# Side-chain choices in a minibinder against a NinB family protein

The target is a NinB family protein: MTKEVVIRVDSIKGAQFALSRASAAISKGIEAGPIEVVLRRPGKSRLQEEKYHAMIGDIHRQCFRGYSVEGVKAVLVNQFAHEMEEQGTPLSKPGERVWDWVLQSPVYVRPSTTKFRKAEAAAFMEFLYATGAELEVAWSEPALKAYSEFKEAA

The starting minibinder is: MRAIASMTDRELSRELRFAHIEFMLEAERNRRSGRSRRRARRVRRLAERARELARVLLRSPAYRPEAIRILRQLRRN

Computed backbone of the complex, before any changes:
């Protein structure tokens, strides 16, 4: 799998330098074949996903070991989405209902944490922290670090 | 397992939140298998009330009788 080149542009002042770097990367990369250039907004980082999973893992291991971690994540995300709707701030990319023709029933597909906006990710971290506090979860060092780094970046 | 009536408000609050999440986990498991139960809507309403009670009980002991009643009902299911 070919390694992706990512060049971040934070301001107009840095754009000219970033374009120069992009031009050099394109010129070099075209020697090995066609190049695709993608302009997109910065997404939620892989590090942010690891932060959610650290906290969800603690809740799972300490409270709900009889269930899969994926099930625990699914329930927590669904509860978060519901709470956001009750507050009048629904998720920008909500869950969807799809028809399962084999079961002849609707199936709810939960929102994706990878699609959370910055403010939604922040709210989800607070939701996880509050839920764990309610359950008297003893947060692990990775979970405490994840939460504290989130609070500093906010 | 502790008798529900002997729990402190803090213990009762924790058990209500736990019962709420456990119900949601069971509901998700049953949905995936396609099983549908008529009483599930009533128990869901109880589970959602339990979440609310877990929050307010620590601020007001007046909610304690309802909290005990709701937890007993959830544990029977």
């Amino acid at each position: 799998m070919t390694k992706e080149v990512v060049i971040r542009v934070d301001s107009i002042k840095g754009a000219q330098f970033a374009l120069s770097r992009a031009s050099a990367a394109i010129s070099k990369g075209i020697e090995a074949g066609p190049i695709e250039v993608v302009l997109r907004r910065p997404g939620k980082s892989r590090l942010q996903e690891e932060k959610y999973h650290a906290m969800i893992g603690d809740i799972h291991r300490q409270c709900f070991r009889g269930y899969s971690v994926e099930g625990v994540k699914a329930v927590l995300v669904n509860q978060f989405a519901h709470e956001m709707e009750e507050q009048g701030t629904p998720l920008s990319k909500p869950g969807e209902r799809v028809w399962d023709w084999v079961l002849q029933s609707p199936v709810y597909v939960r929102p994706s944490t990878t699609k959370f906006r910055k403010a939604e990710a922040a709210a989800f971290m607070e939701f996880l922290y509050a839920t764990g506090a309610e359950l008297e979860v003893a947060w692990s060092e990775p979970a405490l670090k994840a939460y504290s780094e989130f609070k500093e970046a906010a | 397992m502790r008798a529900i009536a002997s729990m402190t408000d803090r213990e009762l609050s924790r058990e209500l939140r736990f019962a709420h999440i456990e119900f949601m986990l069971e509901a998700e498991r049953n949905r995936r298998s396609g099983r549908s139960r008529r009483r599930a809507r009533r128990v869901r309403r109880l589970a959602e009330r339990a979440r609310e009670l877990a929050r307010v009980l620590l601020r007001s002991p007046a909610y304690r009788p309802e909290a005990i009643r709701i937890l007993r009902q959830l544990r029977r299911n």

All structures and binding effects here are computational predictions, not experimental measurements.

## Helix 1 against target E134 and Y67

The first candidate is R17→M + R29→Y. Binder R17 hydrogen-bonds to target Q79 and T131, lies against L135 and forms a salt bridge with E134. Binder R29 rests on target Y67 and hydrogen-bonds to the G66 backbone. The pair is predicted to be severely damaging. No reliable binding pose emerges, perhaps because both sets of arginine contacts are removed at once.

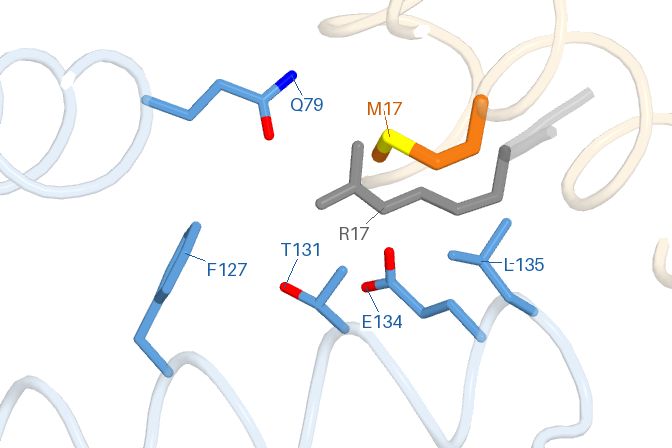
R17→M near target Q79, T131, E134 and L135, with the old side chain gray, the new one orange and target residues blue. Each close-up shows one of several predicted models, with close polar atoms joined by dashes; the text follows the consensus of the predictions, so the two can differ.

R17→F + E22→D changes the same arginine, along with a binder glutamate that leans on target Y67. The predicted effect is strongly negative, and the binder cannot be placed with confidence. Phenylalanine cannot form a salt bridge, which may contribute.

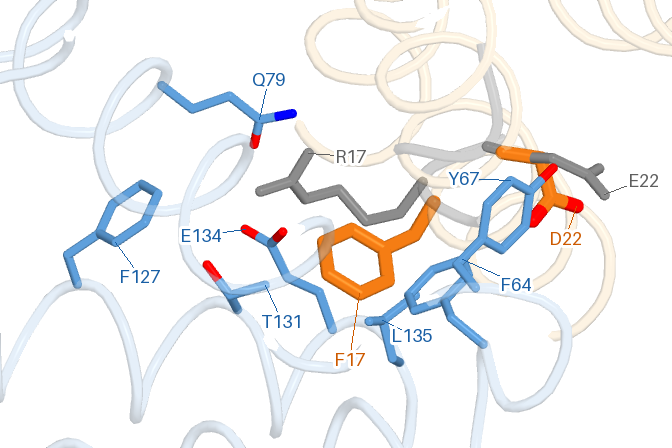
R17→F + E22→D overlaid on the parent's pose, near target F64, Y67, Q79 and E134.

E26→I replaces a binder residue that both contacts target Y67 and hydrogen-bonds to it. This single substitution is predicted to be highly damaging, so the starting design remains the parent sequence. No convincing complex is found. Isoleucine's side chain cannot accept a hydrogen bond, which suggests that the tyrosine needs a polar partner here.

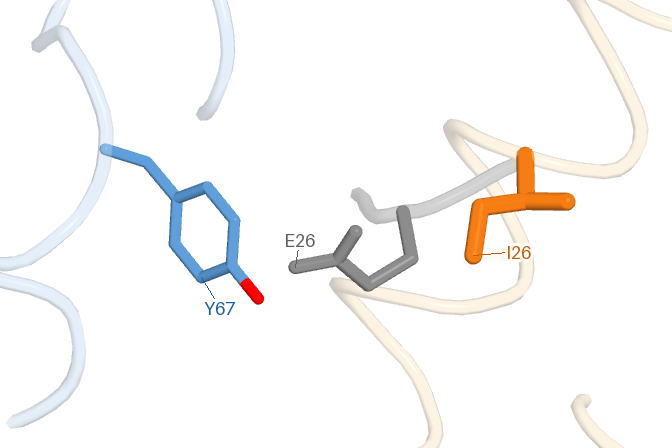
E26→I beside target Y67.

## Helix 2 and the patch around target F64

L58→R alters a helix 2 leucine with no consistent target contact. The predicted effect is positive, and R58 joins the parent sequence. The arginine only grazes target E134, but a positive charge near this acidic residue plausibly helps even without a salt bridge.

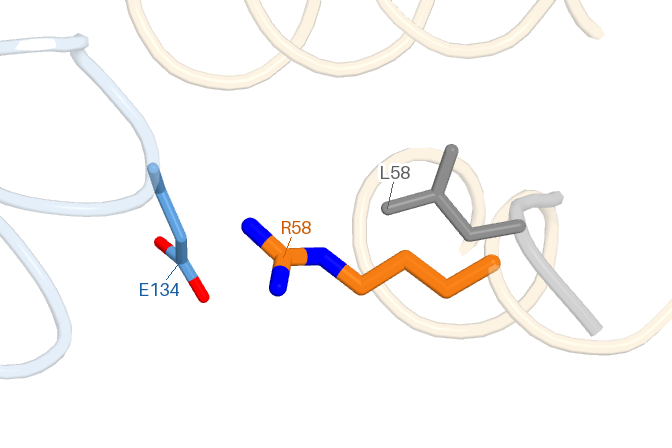
L58→R near target E134, with the old binder overlaid on the new pose.

In F18→M + M24→L, the original phenylalanine sits against target C63 and F64, and the methionine against V75. The candidate is predicted to be advantageous, and both substitutions carry forward. Each position keeps its partners, while binder M18 adds target L135 and binder L24 adds target Q79. Binder E22 shifts from target Y67 to F64, and binder R17 loses its hydrogen bond to Q79. Flexible methionine may fit the hydrophobic patch better than a rigid ring, though either substitution could be responsible.

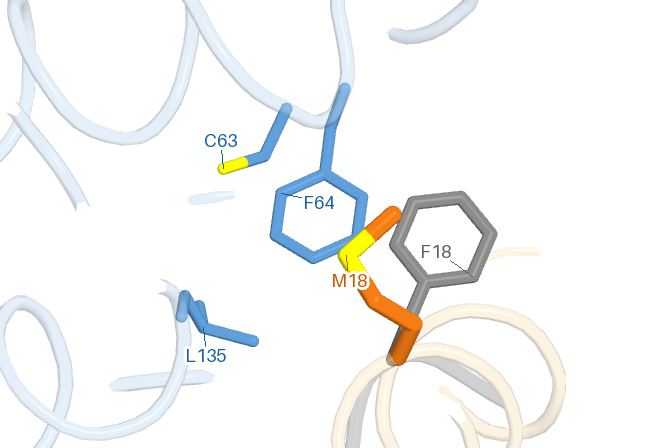
F18→M among target C63, F64 and L135.

E22→G + R76→A removes the side chain now resting on target F64 and trims a helix 3 residue with no lasting target contact. The pair is predicted to be tolerated, with no clear gain, and is not kept. Binder G22 merely brushes target F64 and Y67, so the glutamate's packing seems dispensable in this background.

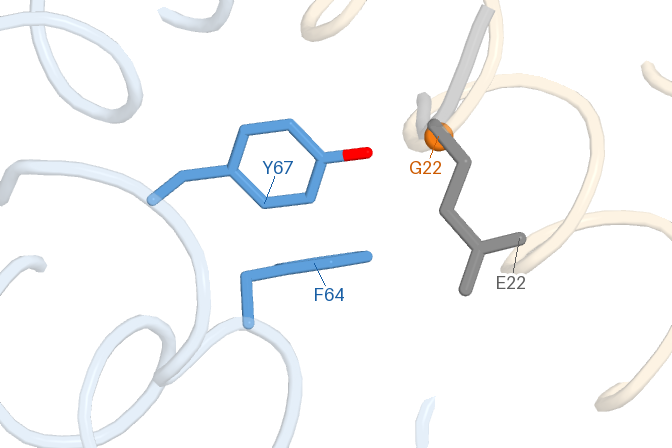
E22→G beside target F64 and Y67.

Next comes I4→P + E26→D + R51→K + V56→A. Binder E26 hydrogen-bonds to target Y67, while binder R51 by now only skims target Q79, H82, E83 and E86. Binder I4, in a loop, and V56, in helix 2, have no regular target partners. The predicted effect is positive, and all four substitutions enter the parent sequence.

Binder D26 preserves the Y67 contacts, as a shorter carboxylate can. Binder K51 hydrogen-bonds to target Q79 and forms a salt bridge with E83. Binder I21 also settles against target L135, and binder R58 against target E134. The lysine's polar contacts are an attractive explanation, but its share cannot be separated from the rest.

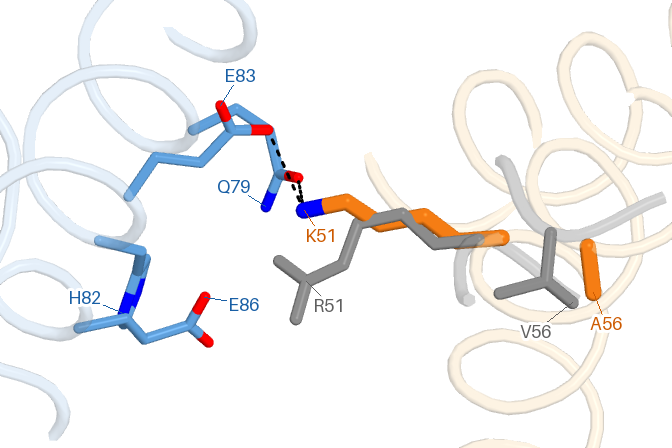
R51→K + V56→A, with target Q79, H82, E83 and E86.

E52→T changes a helix 2 residue that does not consistently reach the target. It is predicted to be tolerated, leaving the design about level, and is not adopted. The threonine finds no partner either, and binder R58 loses its packing against target E134 at no evident cost.

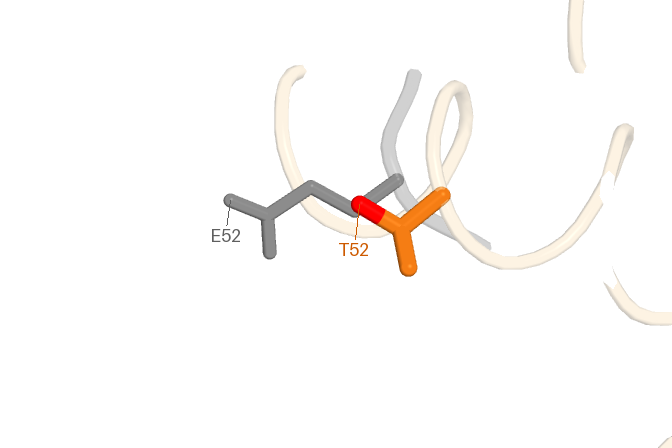
E52→T, with no target residue close enough to be drawn.

## The surface from target V75 and Q79 to E136

R14→E + R17→Q + E22→L + R39→Y spans helix 1 and a loop. Binder R14 lies along target L135 and E136 and hydrogen-bonds to the L135 backbone. Binder R17 pairs with target E134, binder E22 touches target F64, and the loop's R39 has no stable contact. The predicted effect is sharply negative, with no dependable pose. Removing two positive charges and adding a negative one beside the target's glutamates is a likely cause.

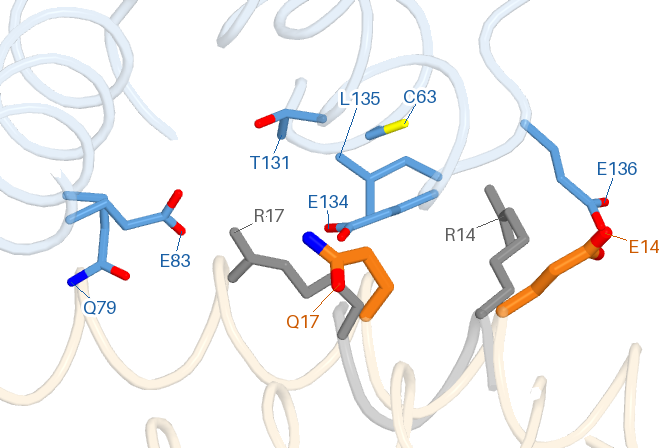
R14→E + R17→Q overlaid on the parent's pose, near target E134, L135 and E136.

In R10→Y + F23→Y + L24→D + R38→W, binder R10 starts in a salt bridge with target E136, and binder L24 against target V75 and Q79. The other two positions lack steady contacts. This set is predicted to be very damaging. Binder Y10 still touches E136 but cannot pair with its charge. Binder D24 hydrogen-bonds to Q79 while pressing a carboxylate against nonpolar V75. Those costs may outweigh the contacts gained, including a salt bridge from binder R14 to target E136.

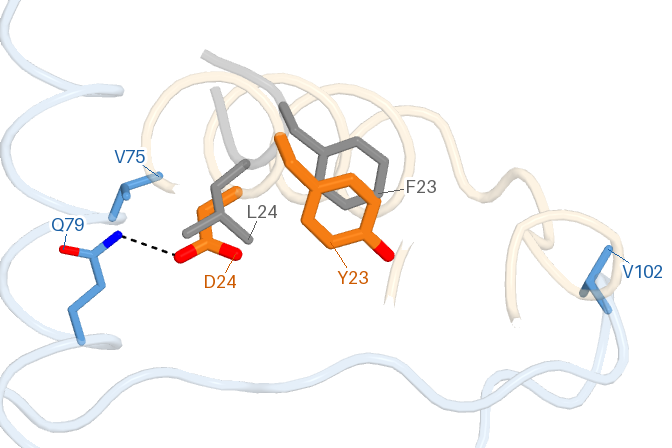
F23→Y + L24→D near target V75, Q79 and V102.

R17→A + A54→N removes the arginine lying against target E134 and L135 and enlarges a helix 2 residue with no regular contact. The predicted effect is negative. Binder A17 hardly reaches either partner, and binder R10 loses its packing on target E136. A new hydrogen bond from binder N54 to target E134 apparently does not make up for the salt bridge.

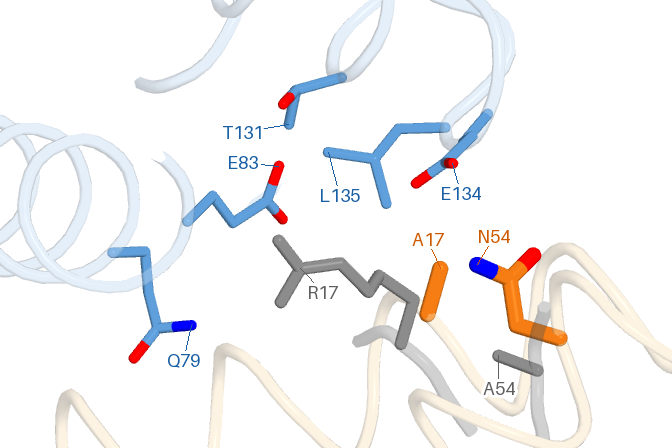
R17→A + A54→N near target Q79, E83, E134 and L135.

R10→N + R14→V + E22→V + R55→N replaces both binder arginines at target E136, the glutamate on target F64, and a helix 2 arginine that bridges target E83 and E134. The candidate is predicted to be severely damaging. With no trustworthy pose there are no new contacts to read, but losing so much charge complementarity is a reasonable explanation.

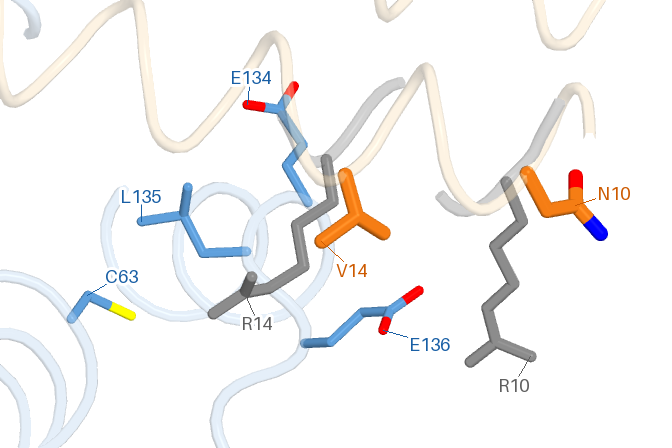
R10→N + R14→V overlaid on the parent's pose, near target C63, E134, L135 and E136.

R17→N changes only the arginine that contacts target L135 and pairs with E134. It is predicted to be damaging. The short, neutral asparagine makes just glancing contact with both, and binder R55 also loses its salt bridge to E134. This isolates position 17 and suggests that reach, charge or both matter there.

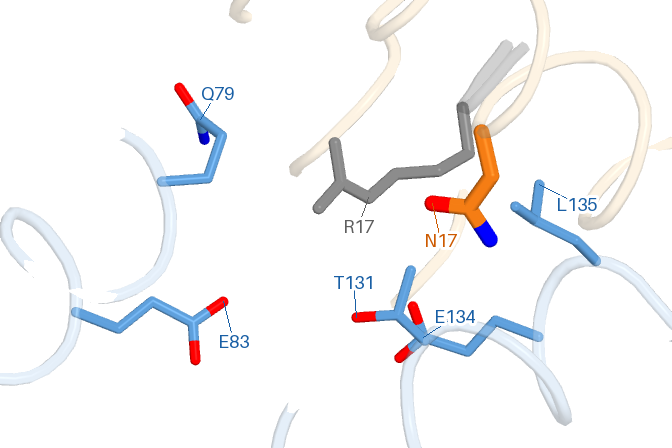
R17→N near target Q79, T131, E134 and L135.

H20→F + E22→G replaces a histidine in faint contact with target Q79 and the glutamate on target F64. Here the predicted effect is strongly negative. Binder F20 sits against Q79 and G22 barely reaches target F64 and Y67, while binder R17 and I21 lose their packing on target E134 and L135, respectively. Since G22 is tolerated in an earlier parent, the bulky ring may be displacing the helix, although glycine could also cost more in this background.

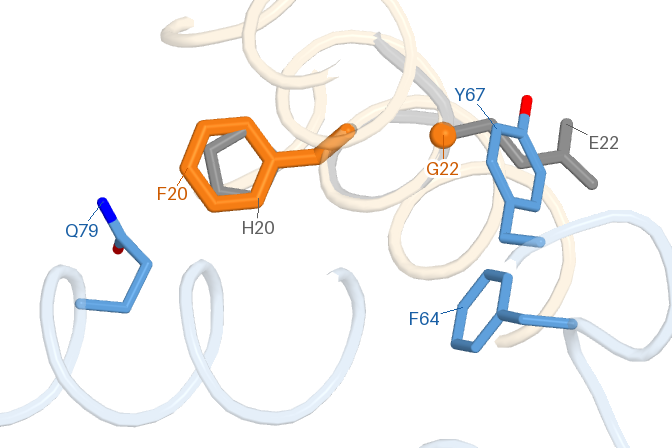
H20→F + E22→G with target F64, Y67 and Q79.

R10→H + R14→Q exchanges the binder arginines that pair with target E136 and hold the L135 backbone. The combination is predicted to be highly damaging, and no well-defined complex results. Both replacements are polar, so the missing ingredient is probably arginine's charge or length at one or both positions.

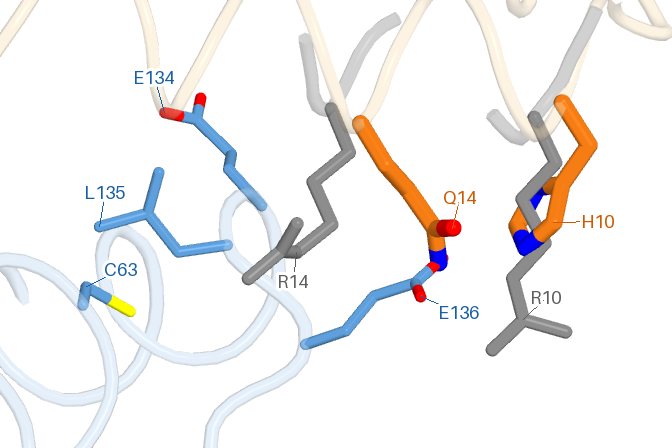
R10→H + R14→Q overlaid on the parent's pose, near target E134, L135 and E136.

R17→K + M18→L + R32→K + K51→R involves four contacting binder residues. R17 pairs with target E134, M18 covers target C63, F64 and L135, R32 hydrogen-bonds to the target's E70 backbone, and K51 engages target Q79 and E83. The predicted effect is negative, and the parent sequence stands.

Binder K17 and L18 keep their predecessors' contacts. However, binder K32 scarcely reaches E70, and binder R51 turns to target E86, which also ends up near the like-charged binder E48. Binder R10 and I21 lose some packing too. The contacts point toward positions 32 and 51, though neither is tested alone.

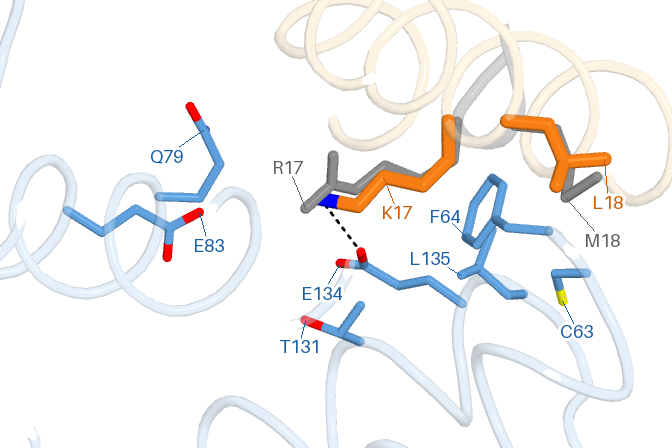
R17→K + M18→L near target C63, F64, E134 and L135.

## What the interface asks of a binder

The best design carries I4→P + F18→M + M24→L + E26→D + R51→K + V56→A + L58→R. Relative to the start, the predicted effect is strongly positive, and the interface is modelled with confidence.

Its sequence is: MRAPASMTDRELSRELRMAHIEFLLDAERNRRSGRSRRRARRVRRLAERAKELARALRRSPAYRPEAIRILRQLRRN

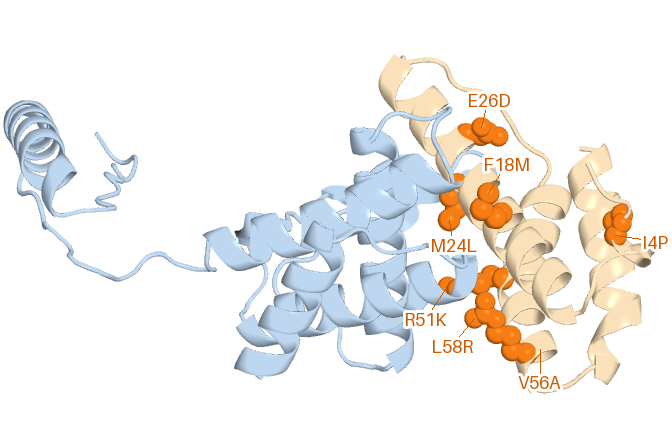
The whole final complex, with the target pale blue, the binder pale orange and side chains that differ from the start as orange spheres.

The predictions favor long, positively charged side chains facing the target's acidic residues. Binder R10, R14 and R17 cover target E134 to E136, while K51, R55 and R58 on helix 2 span target Q79, E83 and E134. Every candidate that removes positive charge at binder position 10, 14 or 17 fares worse, though only 17 is tested alone.

They also favor a nonpolar center, with binder M18, I21, L24 and L25 covering the surface around target F64, V75 and L135. At target Y67, the preferred partner is a hydrogen-bonding glutamate or aspartate at binder position 26. Nearby, binder R29 and R32 hold the target backbone at G66 and E70.

The clearest things to avoid are isoleucine at binder position 26 and a short, neutral residue at 17. A carboxylate at 24 and phenylalanine at 20 combined with glycine at 22 are also suspect. Even swaps between lysine and arginine deserve checking, because the same charge can end up with a different partner.